# Changing a minibinder against inositol monophosphatase

The target is inositol monophosphatase from Actinomycetes.

Target sequence: MIDEVAQILVDAAEIAIRPRFRRLDSSQIQEKAPSDLVTVADREAEQLISRGLLKVLDIPVVGEESAAEDPSCLSALSAQSCWVVDPIDGTSNFVAGRREYAVMVAGVREH

Starting minibinder: RPTLEPLPAVTPDNVSDLQGEEDAAIVRRIVDKFRELFPDISRMTIFLFRFGDQLIAVIEIERN

Structure prediction before any mutation:
Amino acid sequence: MIDEVAQILVDAAEIAIRPRFRRLDSSQIQEKAPSDLVTVADREAEQLISRGLLKVLDIPVVGEESAAEDPSCLSALSAQSCWVVDPIDGTSNFVAGRREYAVMVAGVREH
Amino acid sequence: RPTLEPLPAVTPDNVSDLQGEEDAAIVRRIVDKFRELFPDISRMTIFLFRFGDQLIAVIEIERN
């Protein structure tokens, strides 16, 4: 399971994140709030990762971008199990062309 | 073409054991993020991978 999820993240990064590193223009970057950036890379990667995760384990998915647009998605955090997706942790660094970012997902289980 | 290389898994207690301050800083931020999101975490394991320049993190979280 862990290796399968890691491969999903790599595949999404190869499609949505890596081609855009140091190749974003201003129309592809949005400041949602002060110091809170999102890019087309974040949005596309979140969609790809979410689809892949549901094939691994069909539990609710909470994405950082989806939750910002529709806070009702946050109800999934109360489920017995859920996925939490942050496709680019460190988006400010990514936008600046710095490599101090990670592609990540959490599997959360209540016990 | 790069391969997906596993790194030693870490927990909140041993993040400082990571080679390189950049990776440790990223992982500490991840730990802080999930502790804020889930105040009742009983266990957290961070599985790390390197794919070229890319750090990949898969986190396993257990709540009370």
């Amino acid at each position: 399971m862990i290796d399968e999820v890691a491969q999903i993240l790599v595949d999404a990064a190869e499609i949505a994140i890596r081609p855009r590193f140091r190749r974003l223009d201003s129309s592809q970057i949005q400041e949602k709030a002060p110091s809170d950036l999102v890019t087309v890379a974040d949005r596309e990667a979140e969609q790809l990762i979410s689809r892949g995760l549901l094939k691994v384990l069909d539990i609710p998915v909470v994405g950082e971008e989806s939750a910002a647009e529709d806070p009702s998605c946050l109800s999934a955090l109360s489920a017995q199990s859920c996925w939490v997706v942050d496709p680019i942790d460190g988006t400010s660094n990514f936008v600046a062309g710095r490599r101090e970012y990670a592609v990540m997902v959490a599997g959360v289980r209540e016990h | 073409r790069p391969t997906l290389e596993p790194l030693p898994a870490v927990t909140p207690d041993n993040v400082s054991d990571l080679q390189g301050e950049e990776d440790a800083a990223i992982v500490r931020r991840i730990v802080d993020k999930f502790r804020e999101l889930f105040p009742d975490i009983s266990r957290m394991t961070i599985f790390l991978f390197r794919f070229g320049d890319q750090l990949i993190a898969v986190i396993e979280i257990e709540r009370n």

Every structure and binding effect described here is a computational prediction, and none is a measurement.

## Trial 1: I26F + A57V

With I26F + A57V, predicted binding is essentially unchanged. In the binder's helix, Ile26 rests against the target's Glu100 and Tyr101, whereas Phe26 only grazes other residues. In the binder's second strand, Val57 keeps alanine's backbone hydrogen bonds to the target's Val103 and Val105 and adds packing against Met104. A gain on the strand may offset a loss on the helix. The starting design stays in place.

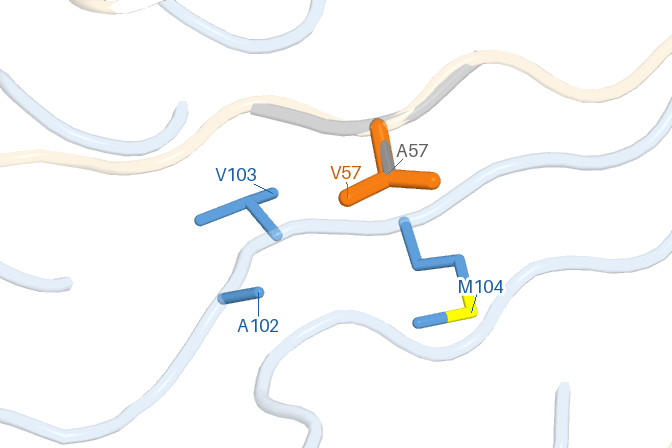
A57V beside the target's Ala102, Val103 and Met104, with the old side chain gray, the new one orange and target residues blue. Here and below, any dashes link polar atoms that lie close in one sampled model; the text goes by what most predictions agree on, which may be fewer bonds.

## Trial 2: F51Y

F51Y makes the modelled interaction stronger. The ring, on the binder's first strand, still lies against Val10 and Glu14 of a target helix, and its new hydroxyl hydrogen-bonds to Glu14. Tyrosine plausibly suits a site where a nonpolar patch borders a carboxylate. The binder's Arg1 and Pro2 also gain contacts, including a salt bridge from Arg1 to the target's Asp11. This becomes the best design so far.

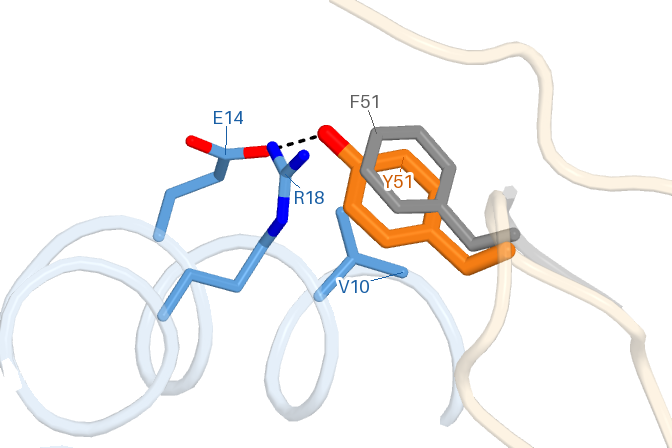
F51Y with the target's Val10, Glu14 and Arg18.

## Trial 3: G20T + Y51F + I59P

Computed binding holds about level with G20T + Y51F + I59P. Binder loop position 20 has no lasting target contact as either residue. Phe51 gives up the hydrogen bond to the target's Glu14. On the second strand, Pro59 preserves packing against the target's Met104 and Ala106 but, lacking an amide hydrogen, loses the backbone bond to Val105. The contacts do not explain why these losses cost so little. The changes are not kept.

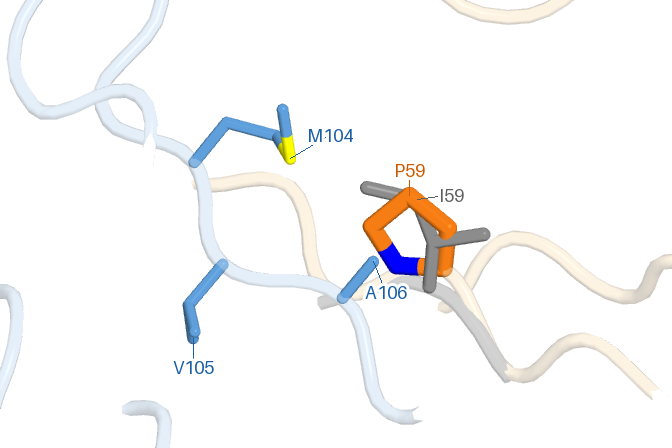
I59P with the target's Met104, Val105 and Ala106.

## Trial 4: Y51P + D53N

The Y51P + D53N variant is predicted to bind much more weakly. Pro51 hardly reaches the target's Val10 and loses Glu14 altogether. In the turn between the binder's strands, neutral Asn53 cannot replace the salt bridge from Asp53 to the target's Arg99. Either loss could matter, and proline may also distort the strand. Tyr51 and Asp53 stay.

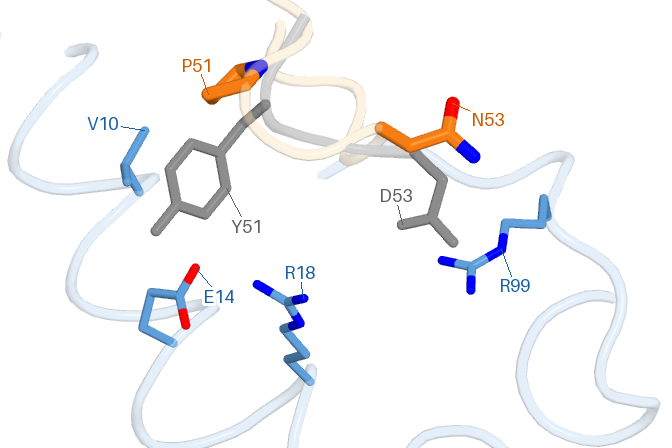
Y51P + D53N with the target's Val10, Glu14, Arg18 and Arg99.

## Trial 5: Q54E + A57V

Computed binding goes up with Q54E + A57V. At the start of the binder's second strand, Glu54 retains glutamine's hydrogen bond to the target's Tyr101 and adds a salt bridge to Arg18. Val57 packs against the target's Met104, as Ala57 already does in the best design so far. The new charge pair is a plausible source of the gain, though neither change is tested alone. Both are carried forward.

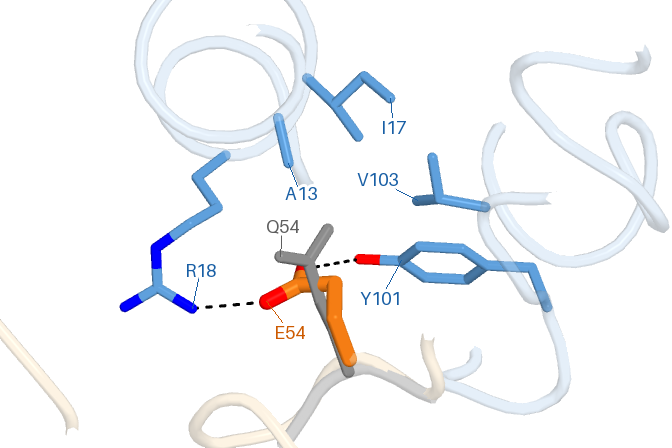
Q54E with the target's Ala13, Ile17, Arg18, Tyr101 and Val103.

## Trial 6: F49Q + V57M

After F49Q + V57M, the modelled interaction gets much weaker. Phe49, on the binder's first strand, covers the target's Ile2 and Ala6, while polar Gln49 makes no steady contact. Met57 keeps the backbone pairing and extends to the target's Ala102. Uncovering the nonpolar helix surface seems the likelier cause, but methionine may contribute. Both changes are dropped.

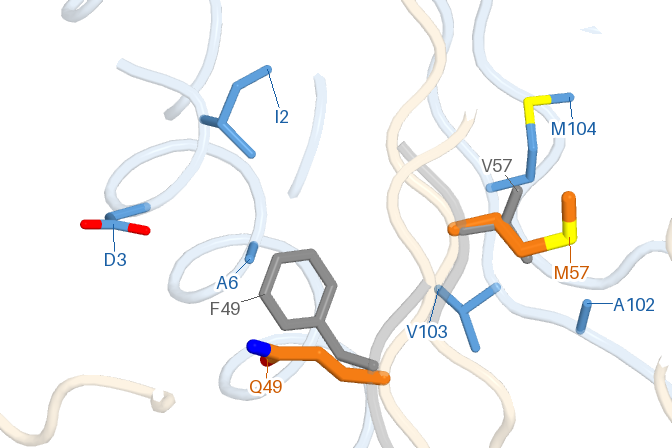
F49Q + V57M with the target's Ile2, Asp3, Ala6, Ala102, Val103 and Met104.

## Trial 7: K33M + L55Y

Predicted binding is weaker with K33M + L55Y. Lys33 reaches from the binder's helix to form salt bridges with the target's Asp86 and Asp89, which uncharged methionine only brushes. On the second strand, Tyr55 repeats leucine's contacts with the target's Ala102 and Val103, while the binder's Ile26 loses its packing. The acidic patch probably favors a positive partner, although the tyrosine could share the blame. Neither change is retained.

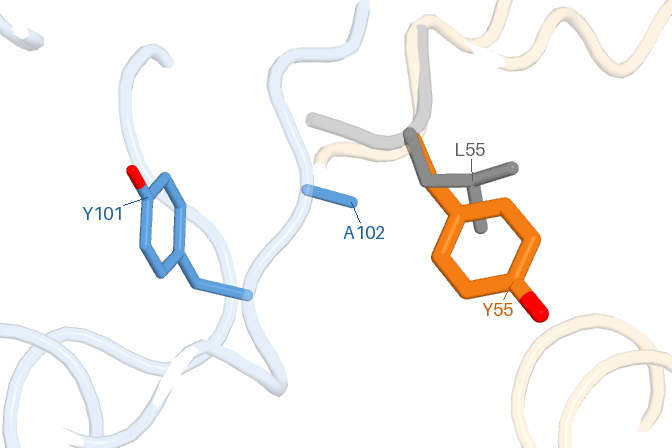
L55Y with the target's Tyr101 and Ala102.

## Trial 8: E60Q

E60Q leaves computed binding about where it was. Glutamate and glutamine at this second-strand position both lie against the target's Ile2. They are similar in shape and neither forms a salt bridge with the target, so the charge appears unimportant. The binder keeps Glu60.

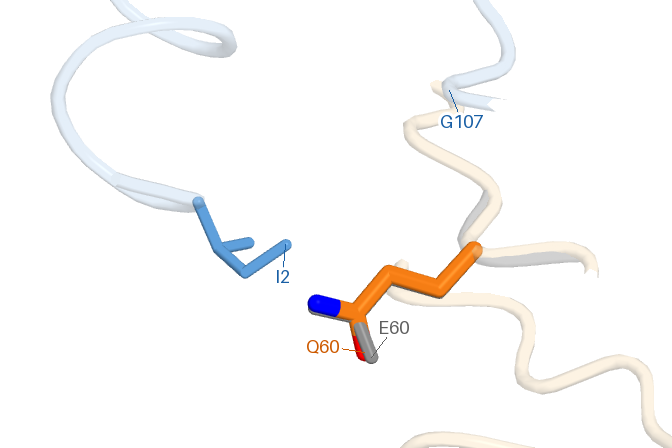
E60Q with the target's Ile2 and Gly107.

## Trial 9: F49K + I61L

F49K + I61L sends computed binding sharply down. Like glutamine before it, Lys49 abandons the target's Ile2 and Ala6. Near the end of the second strand, Leu61 preserves isoleucine's backbone bonds to the target's Gly107 and Arg109 and its packing on Val108. This again points toward the missing ring at position 49, without isolating it. The variant is set aside.

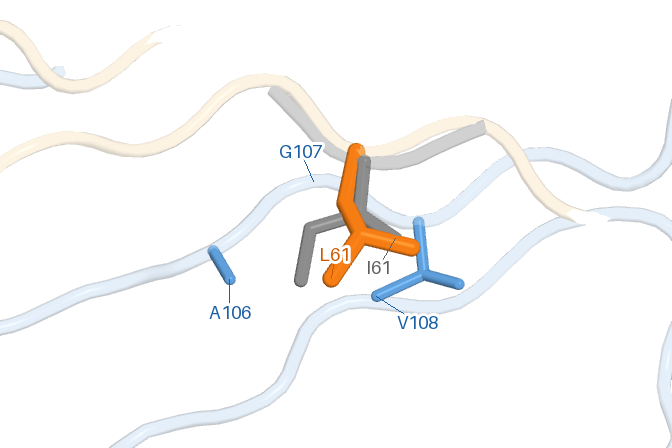
I61L with the target's Ala106, Gly107 and Val108.

## Trial 10: I59F + E62P

The modelled interaction is far weaker with I59F + E62P. Phe59 contacts the same target residues as isoleucine. Pro62, however, gives up glutamate's salt bridge to the target's Arg109 and hydrogen bond to His111, and the binder's neighboring Arg63 loses its backbone bond to His111. Proline may fray the end of the paired strand, though strain from the bulkier Phe59 cannot be excluded. Neither change goes forward.

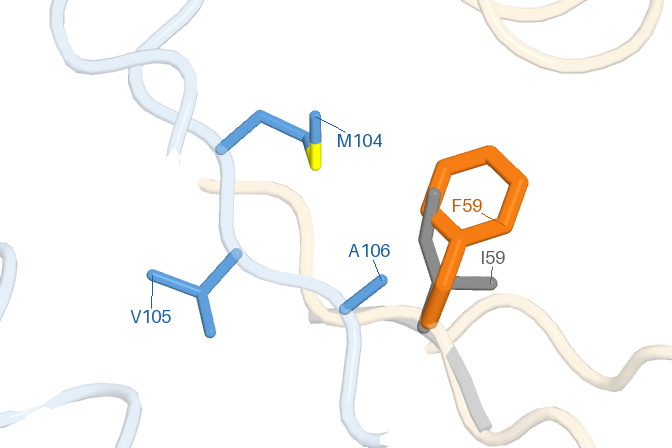
I59F with the target's Met104, Val105 and Ala106.

## Trial 11: F34W + V57M

With F34W + V57M, the binder is predicted to bind more weakly. Trp34, in the helix, meets the target's Val84, Met104 and Ala106 just as phenylalanine does, and Met57 again adds the target's Ala102. Yet the binder's Glu22, Ile26 and Leu37 each lose a contact. Two larger side chains around the target's Met104 may crowd the helix out of position. The best design so far stands.

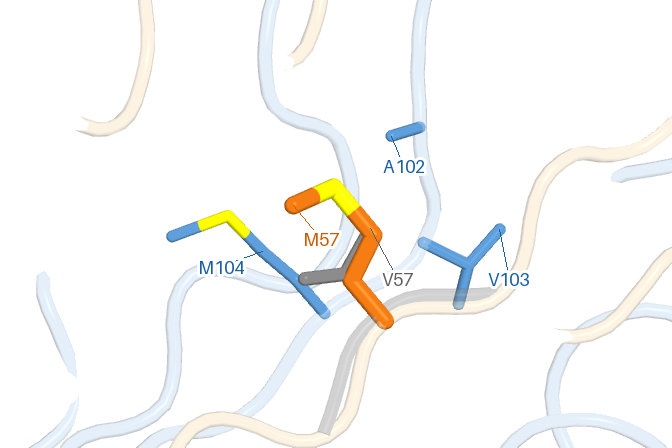
V57M with the target's Ala102, Val103 and Met104.

## Trial 12: V58R

V58R makes little difference to predicted binding. Val58, on the second strand, nestles among the target's Ile2, Val5, Ala6 and Val105. Arginine keeps only Val5 of these but forms a salt bridge with Asp3, while the binder's Phe47 and Phe49 lose touch with Ile2. The charge pair seems to make up for the lost nonpolar packing. Val58 is retained.

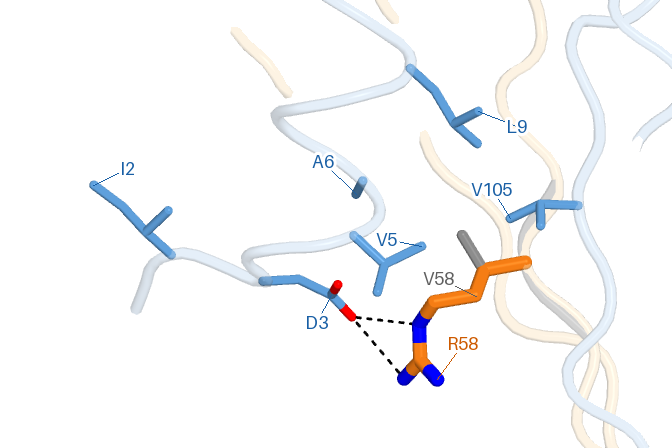
V58R with the target's Ile2, Asp3, Val5, Ala6, Leu9 and Val105.

## Trial 13: R1Q + K33R + F34Y

The modelled interaction is about as strong after R1Q + K33R + F34Y. In the binder's helix, Arg33 maintains the salt bridges to the target's Asp86 and Asp89, and Tyr34 occupies phenylalanine's site on Val84, Met104 and Ala106. At the N-terminus, Gln1 loses the salt bridge to the target's Asp11. That bridge appears dispensable in this combination, and either basic residue seems to serve at position 33. The changes are not adopted.

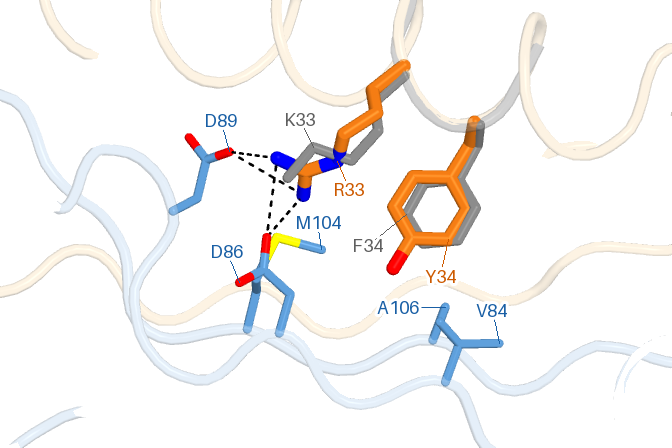
K33R + F34Y with the target's Val84, Asp86, Asp89, Met104 and Ala106.

## Trial 14: R29Y + E60V

Computed binding goes down with R29Y + E60V. Arg29, in the binder's helix, forms a salt bridge with the target's Asp89, whereas tyrosine merely lies against it. Shorter Val60 scarcely reaches the target's Ile2. The loss fits a preference for positive charge opposite Asp89, though reduced packing at position 60 may also count. Both changes are discarded.

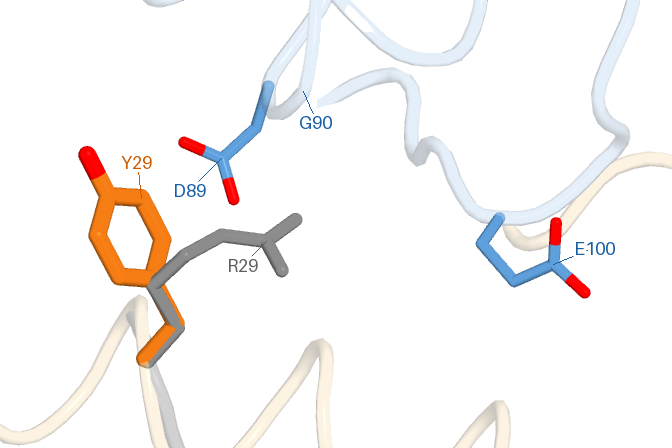
R29Y with the target's Asp89, Gly90 and Glu100.

## Trial 15: F49Y + E54T

F49Y + E54T has no clear effect on predicted binding. Tyr49 leaves the target's Ile2 but stays on Ala6 and hydrogen-bonds to Asp3, supporting the idea that an aromatic ring suits this position. Thr54 keeps the hydrogen bond to the target's Tyr101 and loses the salt bridge to Arg18. That bridge is either not essential or is offset by the tyrosine. The binder keeps Phe49 and Glu54.

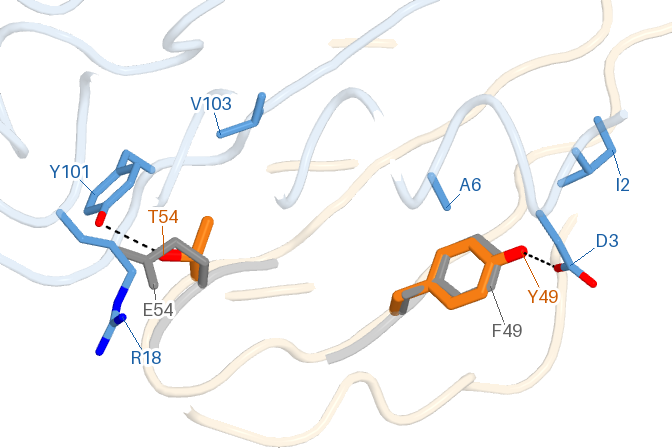
F49Y + E54T with the target's Ile2, Asp3, Ala6, Arg18, Tyr101 and Val103.

## Trial 16: L4I + D53G + E54R

The modelled interaction gets weaker with L4I + D53G + E54R. In the binder's N-terminal loop, Ile4 stays on the target's Val10 and trades Ala6 for Gln7. Gly53 forfeits the salt bridge to the target's Arg99. Arg54 loses the hydrogen bond to Tyr101 and places a positive charge beside the target's Arg18. Turning an acidic stretch basic probably suits these arginines poorly. None of the changes is kept.

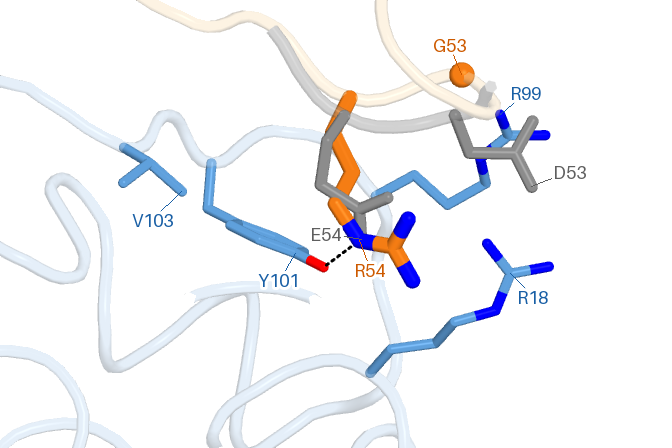
D53G + E54R with the target's Arg18, Arg99, Tyr101 and Val103.

## Trial 17: P2V + Y51D + L55G

Predicted binding is much weaker for P2V + Y51D + L55G. Binder residue 2 shifts from the target's Arg18 to Val10. Asp51 gains a salt bridge to Arg18, but loses the ring's packing and brings its negative charge close to the target's Glu14. Gly55 keeps its backbone bond to the target's Val103 but has no side chain to meet Ala102. Lost packing and repulsion likely outweigh the new charge pair. The best design so far is unchanged.

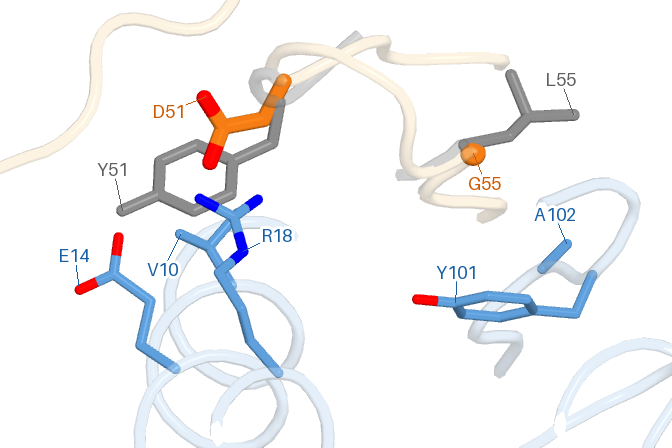
Y51D + L55G with the target's Val10, Glu14, Arg18, Tyr101 and Ala102.

## Trial 18: A25R + F34L + I56L

The A25R + F34L + I56L variant is predicted to bind more tightly. Ala25 makes no steady contact from the binder's helix, whereas arginine reaches the target's Glu100 in a salt bridge. Of phenylalanine's partners, smaller Leu34 keeps only the target's Ala106, while the binder's Leu37 picks up Val84. On the second strand, Leu56 stays against the target's Leu9, Val10 and Val103 but leaves Ala6. Glu54 of the binder loses its salt bridge to the target's Arg18 and pairs with Arg99 in this model. The Arg25 bridge and a roomier fit may both help, but no change is isolated. All three are kept.

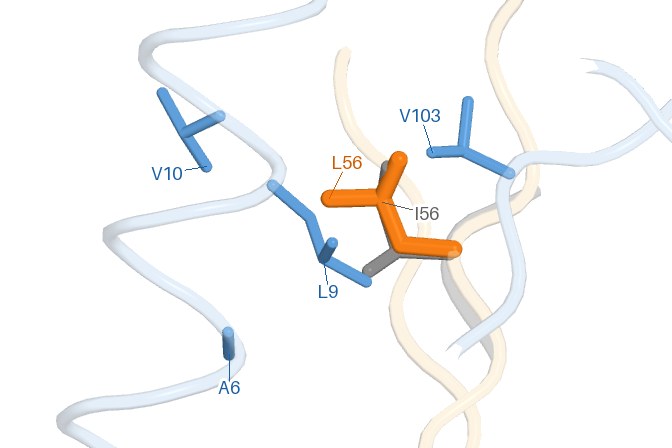
I56L with the target's Ala6, Leu9, Val10 and Val103.

## What this target wants from a binder

The best design overall combines A25R + F34L + F51Y + Q54E + I56L + A57V. It is predicted to bind much more tightly than the starting design, and its interface is modelled with confidence.

Final minibinder: RPTLEPLPAVTPDNVSDLQGEEDARIVRRIVDKLRELFPDISRMTIFLFRYGDELLVVIEIERN

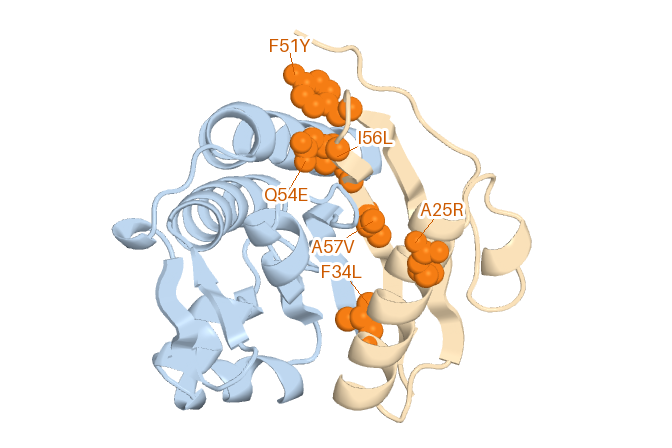
The final complex, with the target pale blue, the binder pale orange and side chains that differ from the start as orange spheres.

The predictions favor a binder whose residues 55 to 63 pair, backbone to backbone, with the target from Val103 to His111. Nonpolar side chains line this pairing: Leu56 against the target's Leu9, Val10 and Val103, Val57 and Ile59 against Met104, and Ile61 against Val108. From the binder's helix and the following loop, Ile30, Leu34, Leu37 and Phe38 cover the adjoining nonpolar surface.

Against the target's first helix, the predictions favor aromatic rings: phenylalanine or tyrosine at binder position 49, over Ala6, and preferably tyrosine at 51, between Val10 and Glu14. They also favor complementary charges, with basic residues at binder positions 25, 29 and 33 facing the target's Asp86, Asp89 and Glu100, and acidic ones at 53 and 54 near Arg18 and Arg99. Threonine at 54 is tolerated alongside Tyr49.

The changes to avoid are inferred from combinations. Predicted binding falls in variants that lose the ring at 49 or 51, remove the charge at 29, 33 or 53, put arginine at 54 or proline at 62, or add bulk with Met57 or Trp34.